Target, a YwpF-like protein from Bacillaceae (the sequence may be one domain of it): MKTFRLVSLSVLPDSPSEEEIVEVDLIEGLIINREDNDRRWIIEAFIDKSYTDLFTTYKASNRELQLRVKITDESNEPAFVVATIMSINVLSEHLSVLFDAKIARTKFVNSEVILAQLLQQGLQGEELLKQFNHLVHQERKKLKTVK
Starting design, a 71-residue minibinder: QRRRSDEPRRFRLELEGIVYRITLRLDPSLPETTSRIRRLPDGIVVDIGFASEEQLDAFERFLDRQQEAAQ

The predicted pose of the binder on its target:
Amino acid sequence: MKTFRLVSLSVLPDSPSEEEIVEVDLIEGLIINREDNDRRWIIEAFIDKSYTDLFTTYKASNRELQLRVKITDESNEPAFVVATIMSINVLSEHLSVLFDAKIARTKFVNSEVILAQLLQQGLQGEELLKQFNHLVHQERKKLKTVK
Amino acid sequence: QRRRSDEPRRFRLELEGIVYRITLRLDPSLPETTSRIRRLPDGIVVDIGFASEEQLDAFERFLDRQQEAAQ
């Protein structure tokens, strides 16, 4: 198993016009490459108990979540992952939420999600377009090289 | 969190019906985290050597949380 620190987690909406980005305030986070046959990634979010209703609603909807994550260091560029909730474990005053992160080989990065991220950062005009094109190319490259 | 024993800690982790039997050790001589994986009919044996106490402690906290949740 290979492990990585999850330092930032955001849940991106399927419909940016109807929903907002949810920033998750991590107490601690972990990403695990199991290195078994399925090459599945497990993401753990260790968070305050106040997130219970939010993640319970996500799990009950049974939809795939689009996650924006930062790995190892907050200065690193964000990565985008598609995941489902495996479990929501209540531990005294905290939750341990496990995600099963899978990237379908035929599923492309959702460019609308990337655009919403850049707009949230306040980018406009030429700078927005330049960063959007760069991130879309980079994310497609990451998806092709993910083991 | 402080280490008080030479013996490695052992954990059981179950993910989607797959049982992992995990042994953790700290080995500062390692260049990076190293794992050995052996597949058995009833589960997977994983021996993980960490070069960093911080990384070992973080993974150990994760395993402790999963074991607590299983009780």

The site on the target is a patch of strands edged by loops. Its middle is greasy, with L30, I32, F46, L91 and L98. Around this lie charged residues (R5, E28, E44 and D100) and polar ones (T3, N89 and S96). M1 and the loop residues R34, E35 and D36 form another edge.

The starting binder meets this patch with a helix and a sheet. On the helix, F59 and F62 rest on L30 and I32, with F62 also touching E44. R61 forms a salt bridge with E28, R65 bridges E28 and E44, E54 pairs with R5, and Q66 hydrogen-bonds to N89 and S96. On the sheet side, Y20 and I22 sit against M1, S35 hydrogen-bonds to M1 and E35, and I37 lies on E35. Nothing here is measured in a lab: the structures are computed, and each effect is called from a structure prediction model's interface score. Every variant is compared with the baseline, the best design so far.

The first variant makes three changes on the sheet side: E16H in a loop, Y20W on strand 2 and S35Y on strand 3. It scores far below the baseline, which stays in place. In the baseline, E16 pairs with the target's R40, Y20 touches M1 and hydrogen-bonds to D36, and S35 hydrogen-bonds to M1 and E35. The model finds no dependable placement for the variant, so its new contacts can't be read. Replacing E16's negative charge beside R40 may contribute, but the three changes can't be separated.

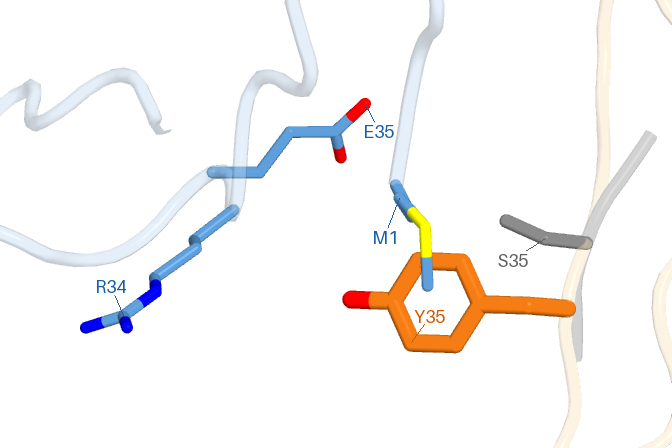
S35Y, with the old side chain in gray, the new one in orange and the target's M1, R34 and E35 in blue. Each close-up shows one of several predicted models, with close polar atoms joined by dashes; the text follows the consensus of the predictions, so the two can differ.

The next variant carries one change, F62Y, in the middle of the helix. It is less likely to bind, by the model, and the baseline is kept. Y62 still rests on the target's L30, I32 and E44, just as F62 does, while Y20 elsewhere loses its hydrogen bond to D36. Since the direct contacts survive, the likely cost is tyrosine's polar hydroxyl in a largely greasy spot.

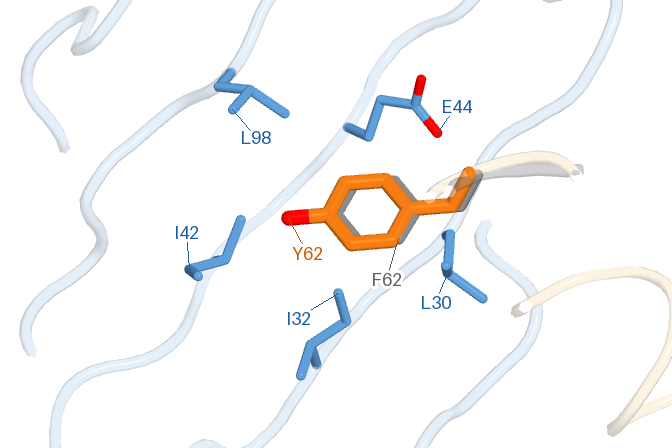
F62Y beside the target's L30, I32, I42, E44 and L98.

E16K, R61Q and Q66M come together in the next variant, one change in the loop and two on the helix. The result is a large predicted loss, and the baseline remains. E16 and R61 each hold a salt bridge, to the target's R40 and E28, and Q66 bonds to N89 and S96. No trustworthy pose emerges for the variant. K16 would put a positive charge near R40, and Q61 has no charge to offer E28; either could hurt, though the trio hides the share of each.

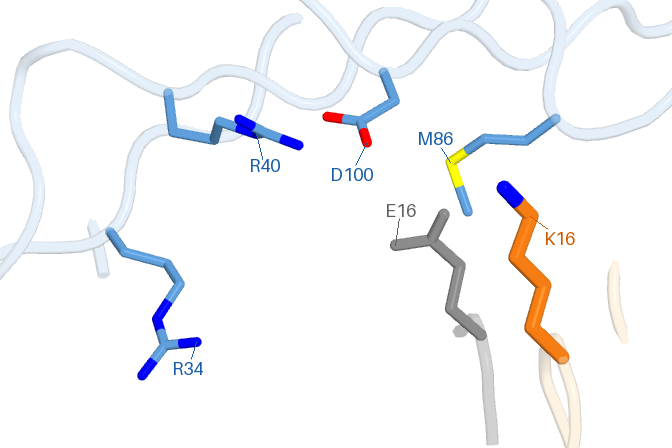
E16K near the target's R34, R40, M86 and D100.

Position 62 returns with F62W alone. Binding is predicted to diminish greatly, so the baseline still has F62. The model no longer places the binder with confidence, and no contacts can be assigned to W62. Tryptophan is also aromatic but bulkier, so a plausible reading is that the space over L30, I32 and E44 suits phenylalanine's size better.

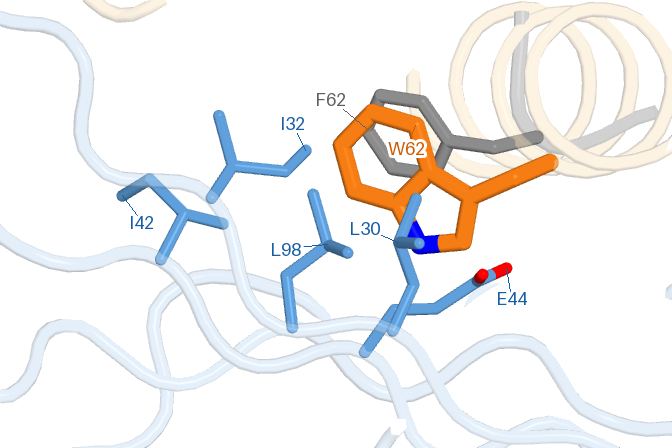
F62W, laid onto the baseline's pose, with the target's L30, I32, I42, E44 and L98.

Another variant combines Y20A on strand 2, R39K on strand 3 and F59Y on the helix. It scores far below the baseline and is set aside. A20 loses the contacts with the target's M1 and D36, and K39 loses R39's marginal contact with D36 and N37. Y59, by contrast, keeps T3, L30 and I32. Elsewhere, S35 gives up its bond to E35 while E32 gains a salt bridge with K2. Alanine is too small to replace what Y20 offers, which may matter most, but the changes were not tested apart.

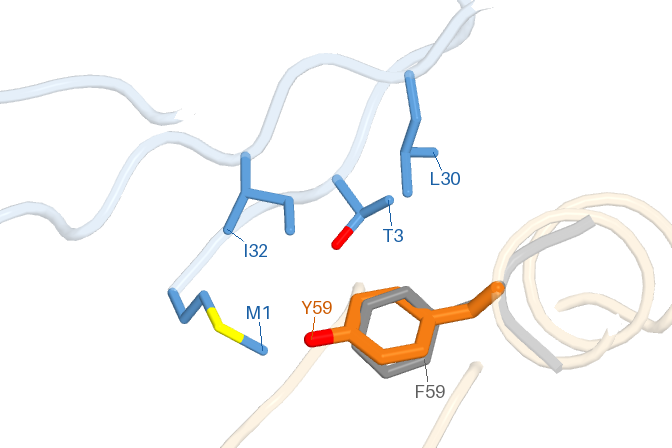
F59Y with the target's M1, T3, L30 and I32.

Now the changes are R39S on strand 3, I44E on strand 4 and F62I on the helix. By the model, this variant is much less likely to bind, and the baseline is unchanged. R39 and I44 have only slight contact with the target's loop around D36, whereas F62 sits on L30, I32 and E44. No reliable pose is available. Isoleucine is greasy but lacks the aromatic ring, and E44 on the binder adds a negative charge near the target's D36; the blame can't be divided between them.

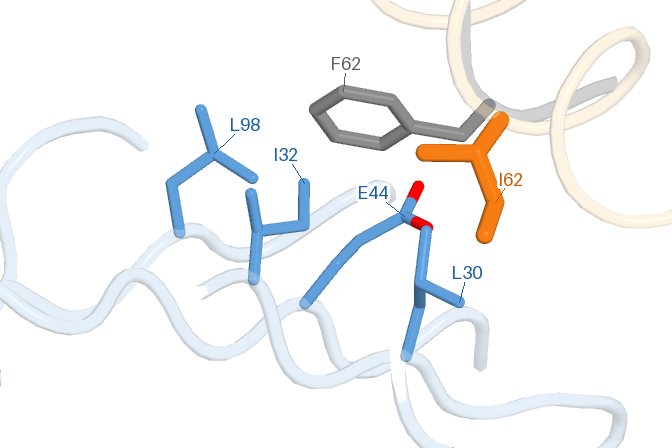
F62I, laid onto the baseline's pose, with the target's L30, I32, E44 and L98.

G49Y is a single change on strand 4, at a position that has no steady contact with the target. It is predicted to boost binding, and Y49 joins the baseline. Yet Y49 touches nothing on the target either, and the salt bridge between the binder's E54 and the target's R5 drops out. The contacts therefore don't explain the gain. An effect within the binder itself is possible, but nothing here shows it.

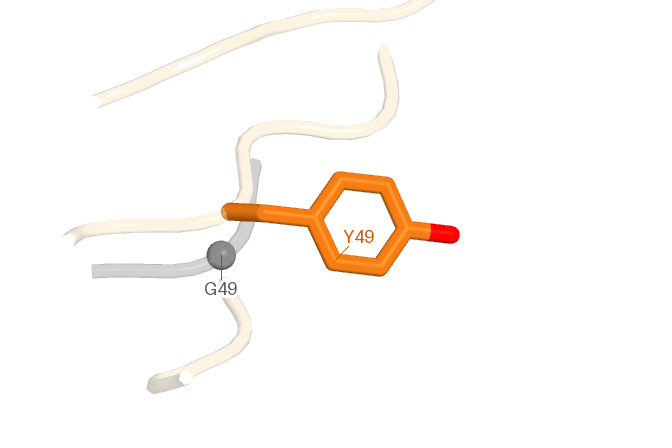
G49Y, with no target residue close enough to be drawn.

With Y49 in place, the next variant brings E16D in the loop, D47S on strand 4 and A58L on the helix. It scores level with the baseline, so none of the three is carried forward. D16 keeps a salt bridge with the target's R34 but loses the one with R40 and the contact with M86. S47, like D47, has no steady contact. L58 turns a faint touch on E28 and L30 into firm contact with R5, E28 and L30. Gains and losses may offset each other, though that is only a guess.

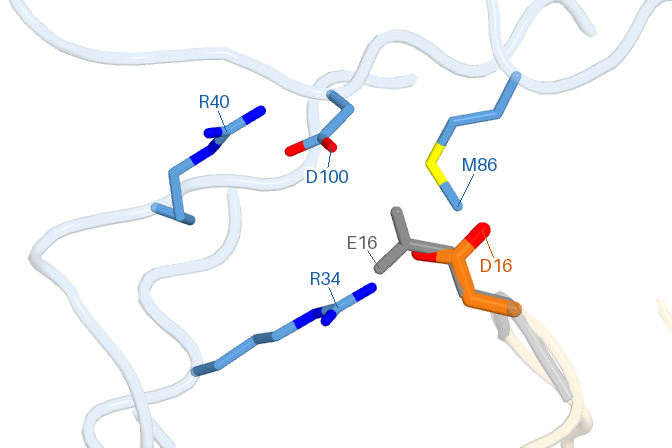
E16D near the target's R34, R40, M86 and D100.

Y20H, F50A and R65K are tried together, on strand 2, strand 4 and the helix. The predicted loss is large, and the baseline stands. Y20 holds the target's M1 and D36, F50 only grazes T3, and R65 bridges E28 and E44 while lying over F46 and L91. The variant has no dependable pose. Lysine keeps R65's positive charge, so charge alone would not account for a problem there, and the contacts can't say which change matters.

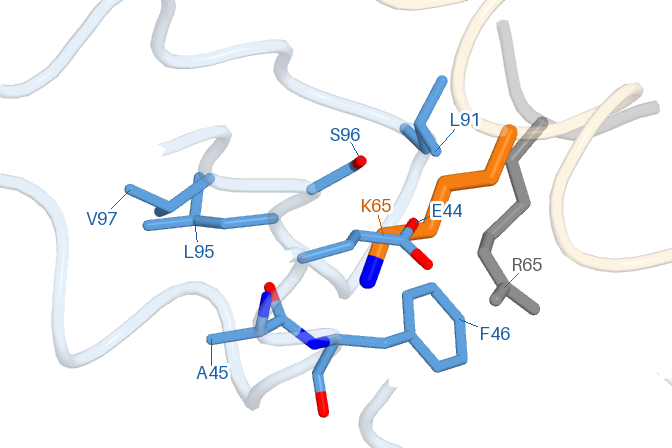
R65K, laid onto the baseline's pose, with the target's E44, A45, F46, L91, L95, S96 and V97.

The next three changes are D6R in a loop, and T34D and I37P on strand 3. Together they make no real difference to the score, and the baseline is retained. Neither D6 nor T34 has a steady contact with the target before or after. I37 rests on the target's E35, and P37 loses that contact. Its loss has no visible price here, which suggests that this contact contributes little, unless another change compensates.

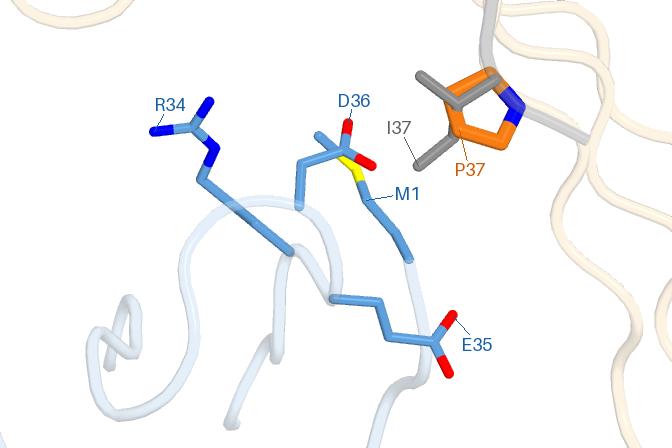
I37P with the target's M1, R34, E35 and D36.

Q66M now stands alone, near the end of the helix. It scores far below the baseline, and Q66 stays. Q66 hydrogen-bonds to the target's N89 and S96 and lies on L98; M66 only skims those residues and E44. L15 and E16 also let go of M86, although Q55 gains a bond to T3's backbone and F59 reaches M1. Methionine's side chain can't replace the hydrogen bonds of glutamine's amide, which is the likeliest reason for the drop.

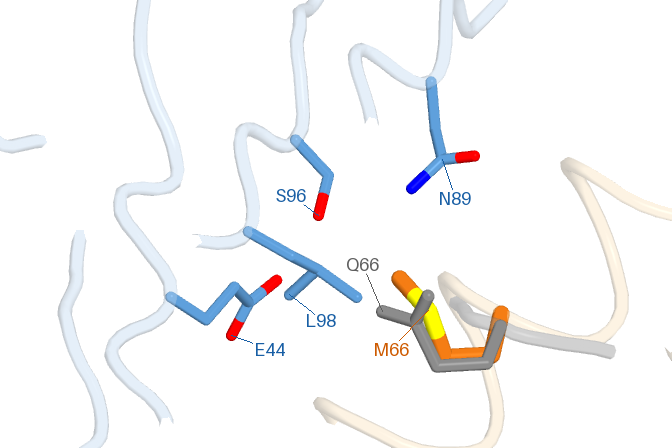
Q66M with the target's E44, N89, S96 and L98.

E16D and A58L reappear, this time with I44V on strand 4. The variant is more likely to bind, by the model, and all three changes enter the baseline. L58 again makes firm contact with the target's R5, E28 and L30. D16 loses the salt bridges to R34 and R40 and stays near the like-charged D100, while V44 gives up a faint touch on D36. E54 regains its salt bridge with R5, and R39 bonds to E35's backbone. Leucine's larger greasy surface may help, but the same E16D and A58L pair brought no gain alongside D47S, so the credit stays shared.

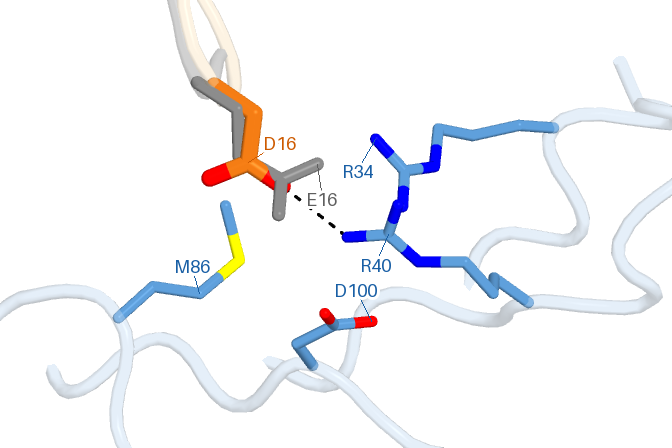
E16D in its second appearance, with the target's R34, R40, M86 and D100.

Against this new baseline come R39K on strand 3, and F62Y and A69F on the helix. The variant is predicted to bind far less well and is dropped. The model moves the binder to a different part of the target. There Y62 rests on F132, N133, V136 and H137, bonds to H137, and uses its backbone to bond to S111 and R140. K39 has no steady contact, and F69 only brushes F108 instead of lying on N89. F62Y also lowers the score by itself, but the shift in pose can't be pinned on it.

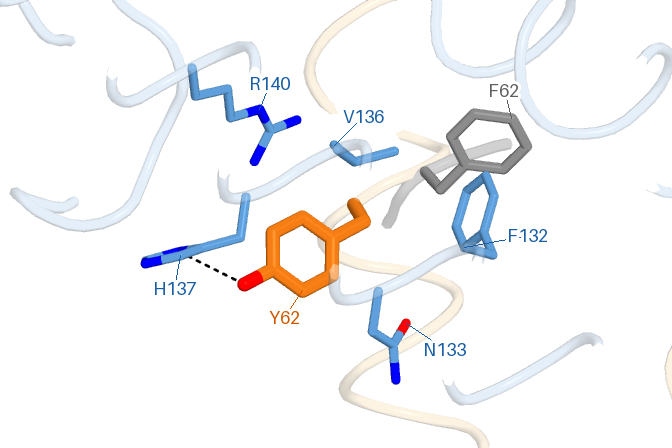
F62Y in the new pose, with the old binder laid onto it and the target's F132, N133, V136, H137 and R140.

S35F on strand 3 joins E54V and F59E on the helix. Again the score falls far below the baseline, which holds. F35 trades a hydrogen bond to M1's backbone for contact with the target's M1 and K2. V54 loses the salt bridge with R5, and E59 keeps only T3, through a hydrogen bond, leaving L30 and I32 uncovered. Putting a charge where a greasy ring covered greasy residues is a likely cost, as is losing E54's charge opposite R5.

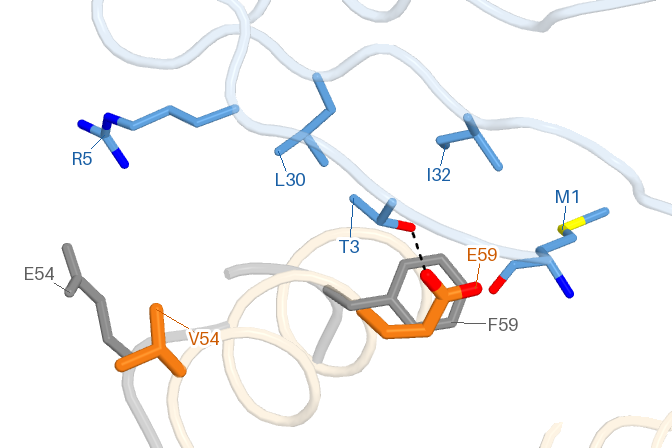
F59E and E54V with the target's M1, T3, R5, L30 and I32.

E68R reverses a charge near the end of the helix. It leaves the score about where it was, and the baseline keeps E68. Both side chains lie against the target's L91. Either charge is tolerated, perhaps because the contact here is with a greasy residue rather than a charged partner.

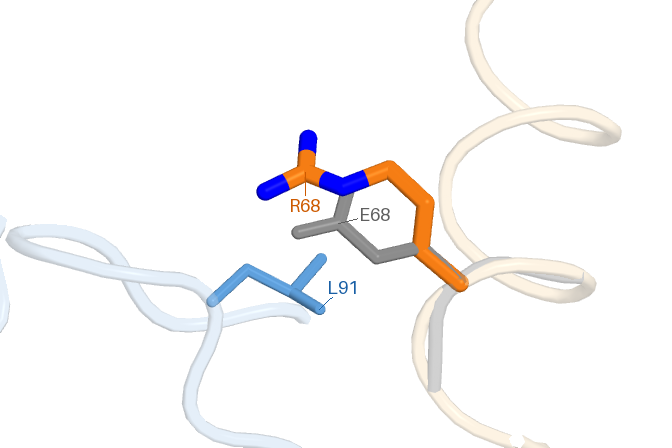
E68R beside the target's L91.

R61Y removes a positive charge from the middle of the helix. The predicted loss is large, so R61 remains. In the baseline, R61 forms a salt bridge with the target's E28, despite sitting close to the like-charged R5. The variant yields no firm pose. Tyrosine cannot supply the charge that E28 pairs with, which probably explains much of the fall.

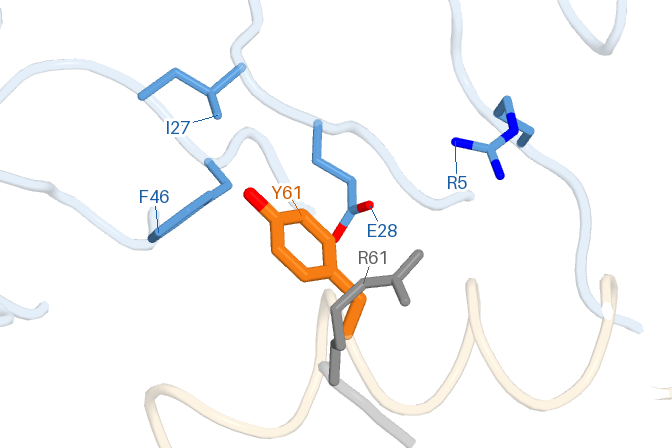
R61Y, laid onto the baseline's pose, with the target's R5, I27, E28 and F46.

The last variant is L58W, one helix turn before F62. It scores below the baseline, and L58 is kept. W58 still lies on the target's R5 but loses E28 and L30, and E54 loses its salt bridge with R5. Y20 gains R34 and I22 regains M1, without making up the difference. Tryptophan's extra bulk probably suits this spot less well than leucine.

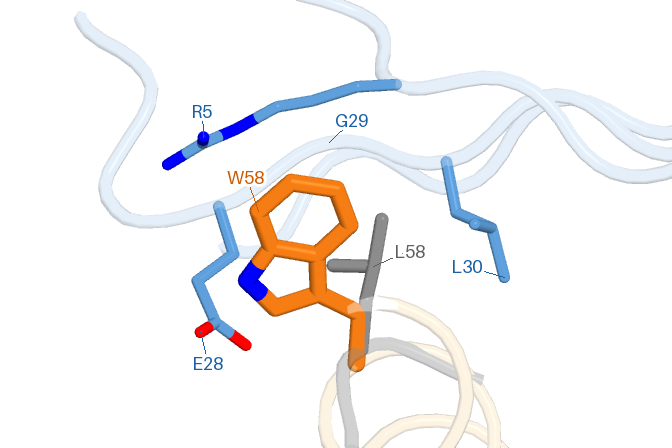
L58W with the target's R5, E28, G29 and L30.

The best design is therefore the one with G49Y, E16D, I44V and A58L, and it scores far above the starting design: QRRRSDEPRRFRLELDGIVYRITLRLDPSLPETTSRIRRLPDGVVVDIYFASEEQLDLFERFLDRQQEAAQ

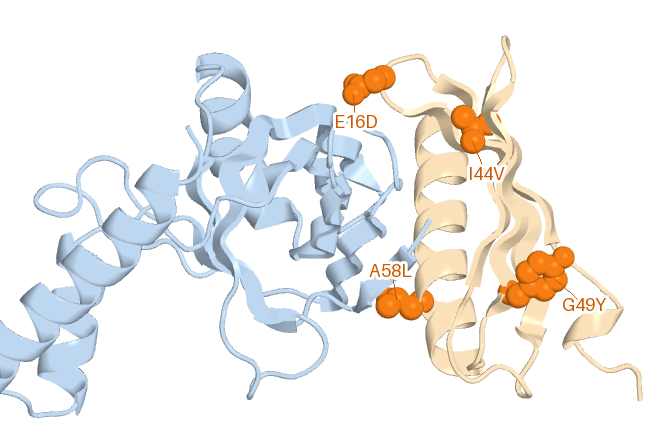
The whole final complex, with the target in pale blue, the binder in pale orange and the side chains that differ from the start as orange spheres.

What this target wants, as far as the predictions favor anything, is a helix that covers the greasy strands and matches the charges around them. Position 62 most clearly needs phenylalanine: tyrosine and tryptophan each lower the score alone, and isoleucine appears only in a failed combination. F59 covers T3, L30 and I32, and its replacements also fail only in company, so keeping it is prudent rather than proven. At 58, leucine is favored over tryptophan, while its advantage over alanine is seen only alongside other changes.

Polar partners matter as well. R61 should keep its positive charge for E28, and Q66 its hydrogen-bonding amide for N89 and S96; single changes at both cost a great deal. R65, facing E28 and E44, and E54, facing R5, make sensible charge pairs, but neither is tested alone. On the sheet side, Y20 against M1 and S35 bonded to M1 are worth keeping, with the same caution.

Other positions are more forgiving. E68 accepts a reversed charge, aspartate is tolerated at 16, and the contact from I37 seems dispensable. Y49 helps without touching the target, a reminder that contacts don't explain everything. The main things to avoid are polar or oversized side chains at 62, a lost charge at 61 and a lost amide at 66.